Target, bacterial holo-[acyl-carrier-protein] synthase: MSNIHGIGVDQVNLNRVRKILKKSKSKFEARCFTNHEIEYANKFNDPAKRLGARFAAKEAVMKSLGKGWRELKWKEIEITGGGKPTVNLYGNASELAEINKIGTIHVSLSHENETAIAFVVSEVA

Starting design, an 86-residue minibinder: MPRRRRARGKGDTLEEIVYDFVGDERLARRRLRNAWRIFRELPSDELKEEALRGFLAGLSELYGLMSREELARAQRRAVEELRRRR

Backbone model:
């Protein structure tokens, strides 16, 4: 019998992301995203849409991993892929997932009304 | 505001239930569609039901429009509606 470990839902205001990218781009990117995520987002005319979606996704993934999420850093969770996102975990996030026997992490991303939205389900292995 | 409920039928659709959490018809459809992309990948009806309950809890946290009692009632209604559609 399969089990859900955790669920996360989160969103981010894309206009806020655009403002941060205008004022503090290097610091925001260095704190929150991997080079792969930044490179992917920069292929698009409005990188804020992809970066915002990844930020919301990382928050939702953290929530879905459960207790201990406050110790996680955004860069420890990498969202890759365009159509069906894939989650890669590193550092403390990877350790937390291993301790909790996390199997598949499902991520669904969307954009609406200048909001990036993420829904995440983590399964027990 | 657009109509919130259907005039006939037995219970709320999942979209109508989600509407109560987000307060906007277009957003409710989009949120449900987004969640359904995950639900269809889950291997059992039991997991779909658990995920649906968690999805509504997440929406309640984000929007803050529901009391704990209202959330619990909506979760039961949503699971009942999901079961009816099987």
């Amino acid at each position: 019998m399969s089990n859900i470990h955790g669920i996360g839902v989160d969103q981010v205001n894309l206009n806020r992301v655009r403002k941060i990218l205008k004022k503090s781009k290097s610091k925001f990117e260095a704190r929150c995203f991997t080079n792969h995520e930044i490179e992917y987002a920069n292929k698009f005319n409005d990188p804020a849409k992809r970066l915002g979606a990844r930020f919301a996704a990382k928050e939702a993934v953290m929530k879905s991993l459960g207790k201990g999420w406050r110790e996680l850093k955004w860069k420890e969770i990498e969202i890759t892929g365009g159509g069906k996102p894939t989650v890669n975990l590193y550092g403390n996030a990877s350790e937390l997932a291993e301790i909790n026997k996390i199997g598949t992490i499902h991520v669904s991303l969307s954009h609406e009304n200048e909001t990036a939205i993420a829904f995440v389900v983590s399964e027990v292995a | 505001m657009p109509r919130r409920r259907r005039a006939r039928g037995k219970g709320d659709t999942l979209e109508e239930i989600v509407y109560d959490f987000v307060g906007d018809e277009r957003l409710a459809r989009r949120r449900l569609r987004n969640a359904w992309r995950i639900f269809r990948e889950l291997p059992s009806d039991e997991l779909k039901e658990e995920a649906l309950r968690g999805f509504l809890a997440g929406l309640s946290e984000l929007y803050g429009l529901m009391s704990r009692e209202e959330l619990a009632r909506a979760q039961r209604r949503a699971v009942e509606e999901l079961r009816r559609r099987r």

The site lay mainly on the target's strands, where nonpolar I7, V9, I117, F119 and V121 were bordered by polar Q11, H106, S108 and E112. The target's N-terminal loop, including S2 and I4, formed one edge. The binder met this surface with its second and third helices. All structures and binding effects here are model predictions, and experiments might show otherwise.

## Variant 1: L47A

L47A was predicted to help binding greatly. In the binder's third helix, L47 had rested against target S2, N3 and I4, whereas alanine touched only I4. Binder L42 now reached I4 too, and binder E50 reached S2. The smaller side chain probably let its neighbors settle against the target's loop. This became the working design.

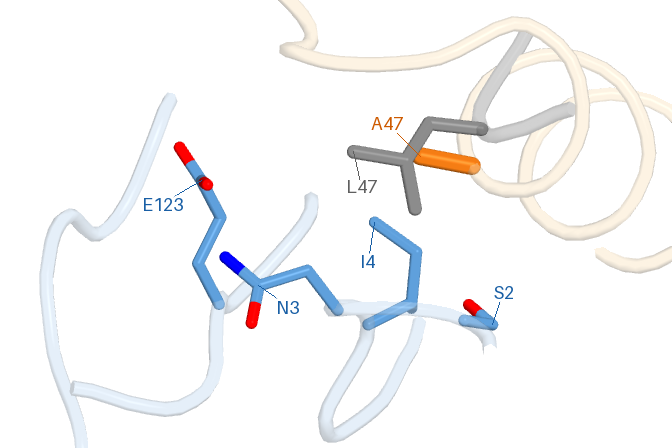
L47A beside target S2, N3, I4 and E123, with the old side chain in gray, the new one in orange and target residues in blue. Throughout, dashed lines are the polar contacts of just the one model drawn; the text counts only contacts that most of the models share.

## Variant 2: A51R

With A51R, the binder was expected to bind far less tightly. A51, in the third helix, had just grazed target I7, F119 and V121. The variant had no reliable placement on the target, but a long, charged arginine plausibly could not fit this nonpolar spot. A51 was kept.

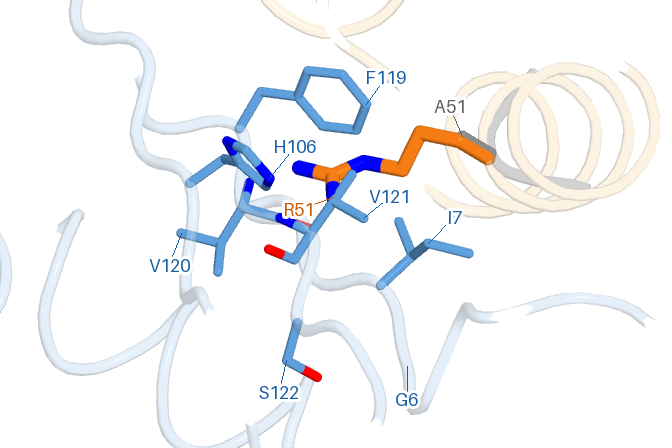
A51R laid onto the earlier design's pose, near target I7, H106, F119 and V121.

## Variant 3: E16D/P43R

The predicted effect of E16D/P43R was roughly neutral. Neither acidic residue at position 16, in the binder's first helix, held a contact with the target. The loop residue P43 had brushed target N3 and E123, and arginine formed no lasting interaction. Neither replacement was kept.

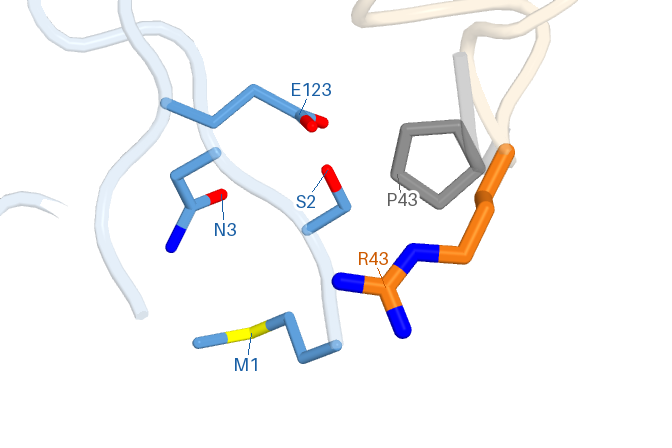
P43R with target M1, S2, N3 and E123.

## Variant 4: L65V/E80R

For L65V/E80R, the forecast was little change in binding. Binder positions 65, in a loop, and 80, in the fourth helix, had no sustained target contact before or after, which may explain why even a charge reversal was tolerated. The working design was unchanged.

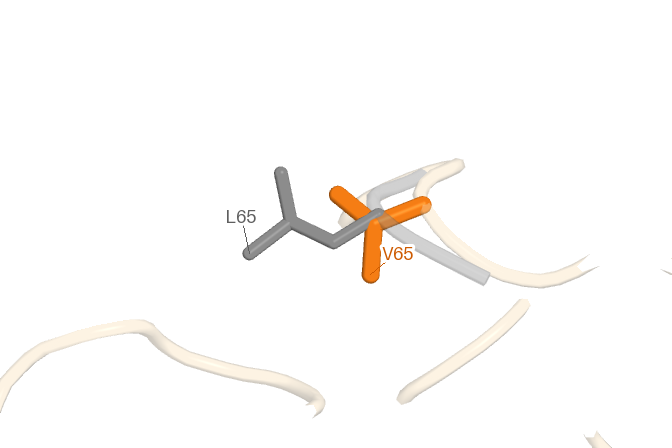
L65V, with no target residue close enough to draw.

## Variant 5: P43R

With P43R alone, predicted binding held about steady. Proline's glancing contacts with target N3 and E123 disappeared, and arginine made no stable salt bridge with E123. This loop position seemed to contribute little, and P43 stayed.

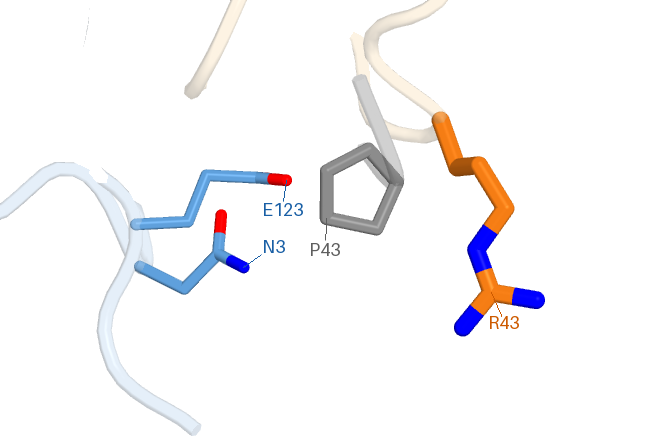
P43R with target N3 and E123.

## Variant 6: R31W/L65V

R31W/L65V helped predicted binding by a large margin. In the second helix, R31 had leaned on target I117, while tryptophan spread across V9, D10, I117 and A118. Binder L27 also gained contact with target T115, and binder R30 with H111 and I117. V65 stayed clear of the target.

A broad aromatic ring is well suited to covering a largely nonpolar strand surface, though R31W was never tested alone, so the gain belonged to the pair. Both replacements joined L47A in the working design.

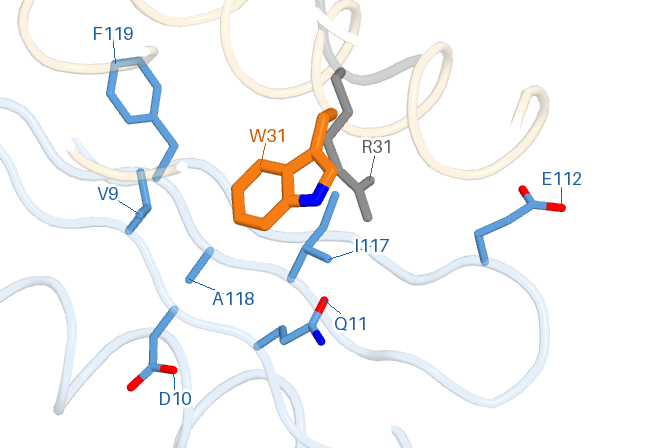
R31W among target V9, D10, Q11, I117, A118 and F119.

## Variant 7: A35K/L42F

With A35K/L42F, much weaker binding was expected. Binder A35 had sat against target F119, and the loop residue L42 against I4. The variant could not be placed with confidence. Lysine may have forced a charge against F119, or phenylalanine may have crowded I4, but the effects could not be separated. Both were discarded.

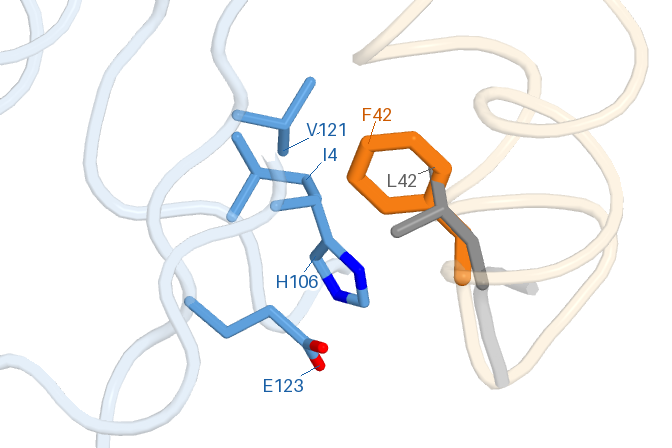
L42F laid onto the earlier design's pose, near target I4, H106, V121 and E123.

## Variant 8: R26W

R26W was about neutral for predicted binding. In the second helix, R26 had touched target E112, and tryptophan found no regular partner. Binder R33 gained a salt bridge to E112, and binder R30 and N34 gained hydrogen bonds to S110. These may have offset the contacts that binder L27 lost with T115 and R30 lost with S110 and H111. R26 was retained.

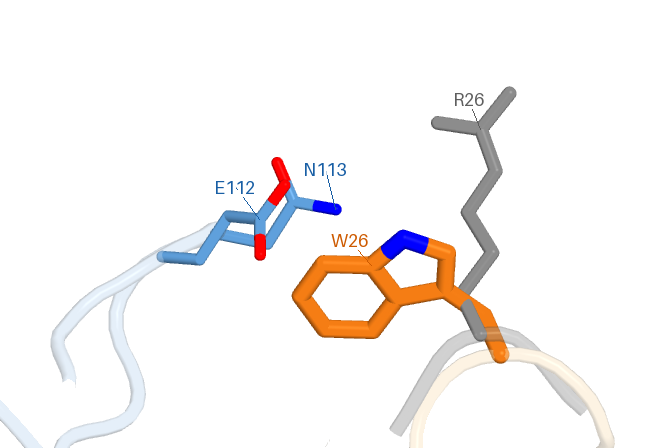
R26W with target E112 and N113.

## Variant 9: L27H/W31L

L27H/W31L likely meant worse binding, according to the model. Histidine at binder position 27 kept target E112 but lost T115, and leucine at 31 kept only I117. Binder R30 lost its packing against S110, H111 and E112, while binder D24 came near the like-charged E112. Reduced nonpolar coverage and charge repulsion could both have contributed, and neither replacement could be singled out. The pair was dropped.

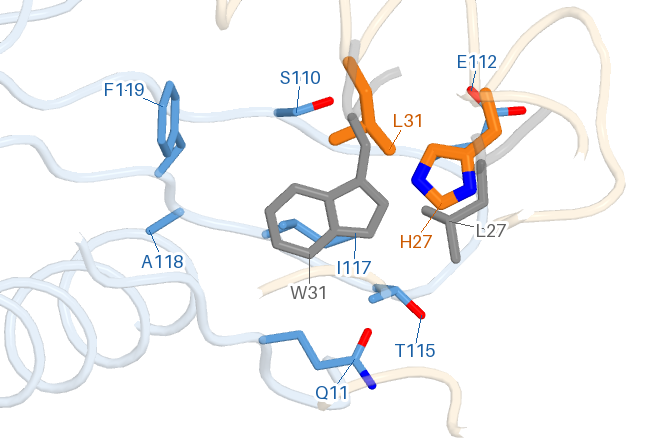
W31L and L27H near target Q11, E112, T115, I117 and A118.

## Variant 10: R37K

Computed binding remained much the same with R37K. In the second helix, arginine had hydrogen-bonded to the backbone of target L109, whereas lysine lay against S108. That bond appeared dispensable, at least with another long, basic side chain in place. R37 stayed.

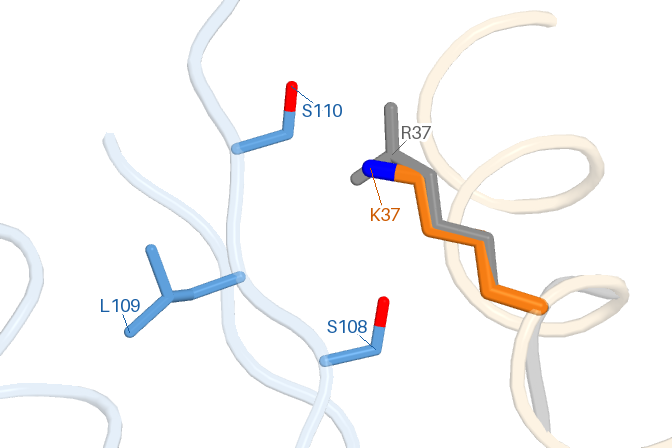
R37K with target S108, L109 and S110.

## Variant 11: A47L/L62F

A47L/L62F was predicted to hurt binding badly. Restoring binder L47 brought back its contacts with target S2 and N3, but removed those of binder L42 with I4 and binder E50 with S2. In the same helix, F62 kept target D10 and Q11 but lost V9. Variant 1 suggested that L47 accounted for at least part of the loss, while the share of L62F was unknown. Neither was kept.

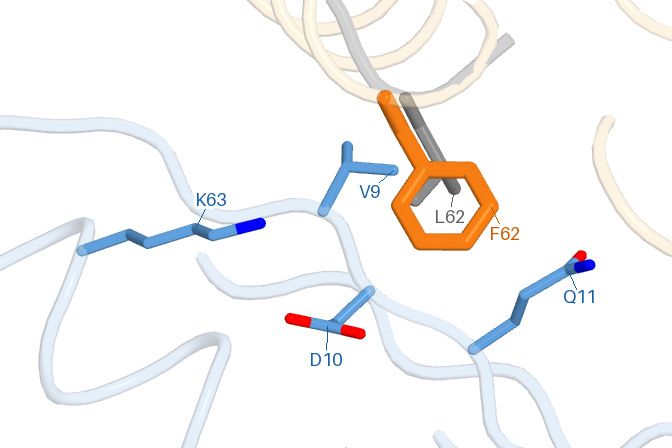
L62F with target V9, D10, Q11 and K63.

## Variant 12: F39M

With F39M, the binder was expected to bind about as tightly. Methionine gave up the contact that F39, in the second helix, had made with target F119. Binder N34 traded a hydrogen bond to the L109 backbone for one to S110, binder I38 gained V120, and binder R30 lost packing against H111. The aromatic contact seemed nonessential, perhaps because other residues still covered F119. F39 was retained.

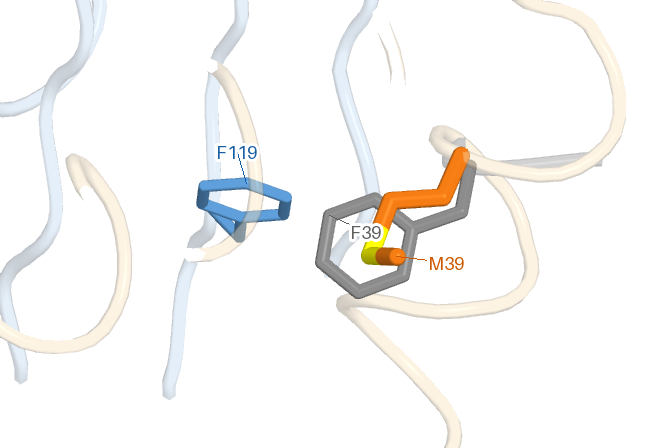
F39M with target F119.

## Variant 13: R26Q/E50D

The modelled effect of R26Q/E50D was close to neutral. Binder Q26 still touched target E112, suggesting that positive charge was unnecessary there. The shorter D50 kept the hydrogen bond to target S2 but no longer reached I4, and binder R30 lost packing against H111. The pair was not adopted.

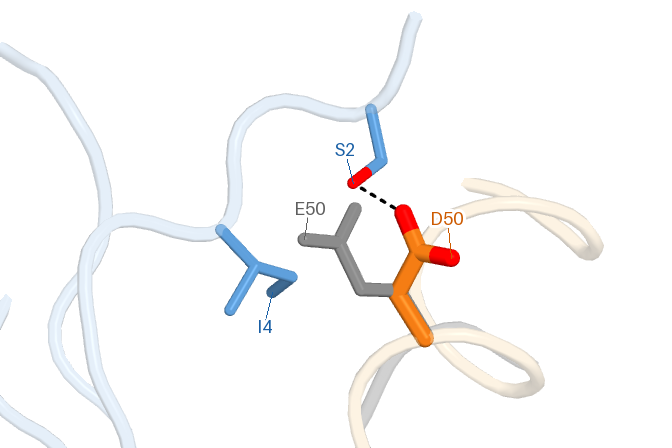
E50D with target S2 and I4.

## Variant 14: I38V

For I38V, the prediction was little change in binding. Valine, in the second helix, lost target V107 but kept H106, S108, F119 and V121, and binder R37 gained a hydrogen bond to S108. A smaller branched, nonpolar side chain apparently covered this patch adequately. I38 stayed.

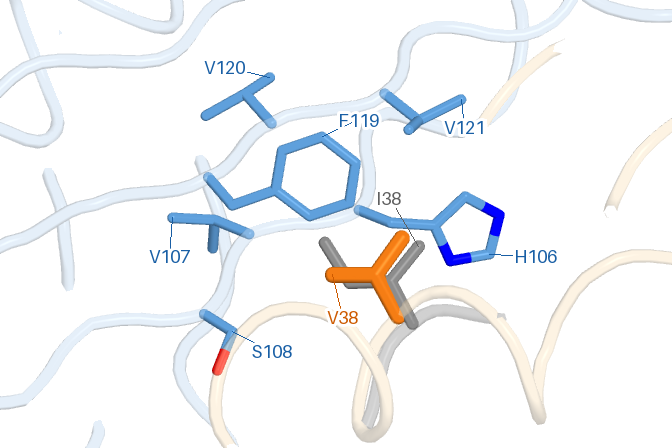
I38V with target H106, V107, S108, F119 and V121.

## Variant 15: R30K/G54V

Predicted binding deteriorated with R30K/G54V. Binder K30 still touched target E112 and I117, but lacked arginine's salt bridge to E112, its hydrogen bond to the H111 backbone and its packing against S110 and H111. In the third helix, V54 pressed on target I7, which glycine had only skimmed. Binder A47 lost I4, while binder N34 gained a hydrogen bond to S110. Either the lost arginine interactions or the added bulk could have been responsible. Both replacements were dropped.

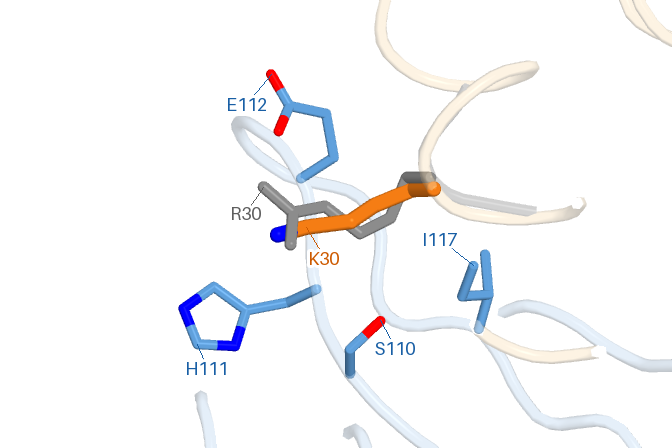
R30K with target S110, H111, E112 and I117.

## Variant 16: E50D

E50D alone left predicted binding about where it had been. Like glutamate, binder D50 hydrogen-bonded to target S2 and touched both S2 and I4. Either acidic side chain seemed to suit this edge, and E50 was kept.

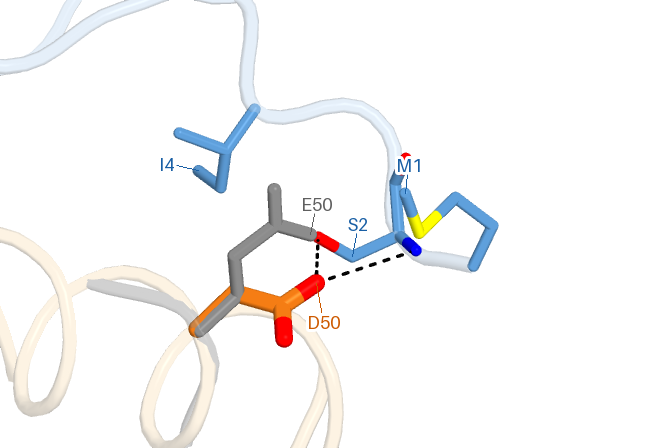
E50D with target M1, S2 and I4.

## Final design and target preferences

The best design overall was variant 6, carrying R31W/L47A/L65V. It had a confidently modelled interface and was predicted to bind far better than the start.

Final sequence: MPRRRRARGKGDTLEEIVYDFVGDERLARRWLRNAWRIFRELPSDEAKEEALRGFLAGLSELYGVMSREELARAQRRAVEELRRRR

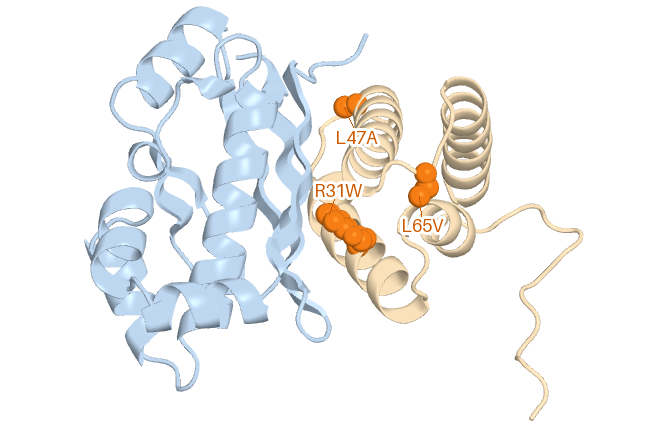
The final complex, with the target in pale blue, the binder in pale orange and the side chains changed from the start as orange spheres.

The predictions favored nonpolar coverage of the target's strands. Binder W31 lay over V9 and I117, L62 against V9, and A35, I38 and F55 around F119, with valine also acceptable at 38. Polar contacts bordered this core: binder R30 engaged H111 and E112, N34 bonded to S108 and L109, Y63 to Q11, and an acidic residue at 50 to S2. Binder positions 26, 37, 39 and 43 tolerated the replacements tried.

Small side chains were favored where the third helix approached the target, with alanine preferred to leucine at 47 and to arginine at 51. The predictions argued against bulk or charge in such close quarters. They also disfavored A35K/L42F, L27H/W31L and R30K/G54V, although only as pairs.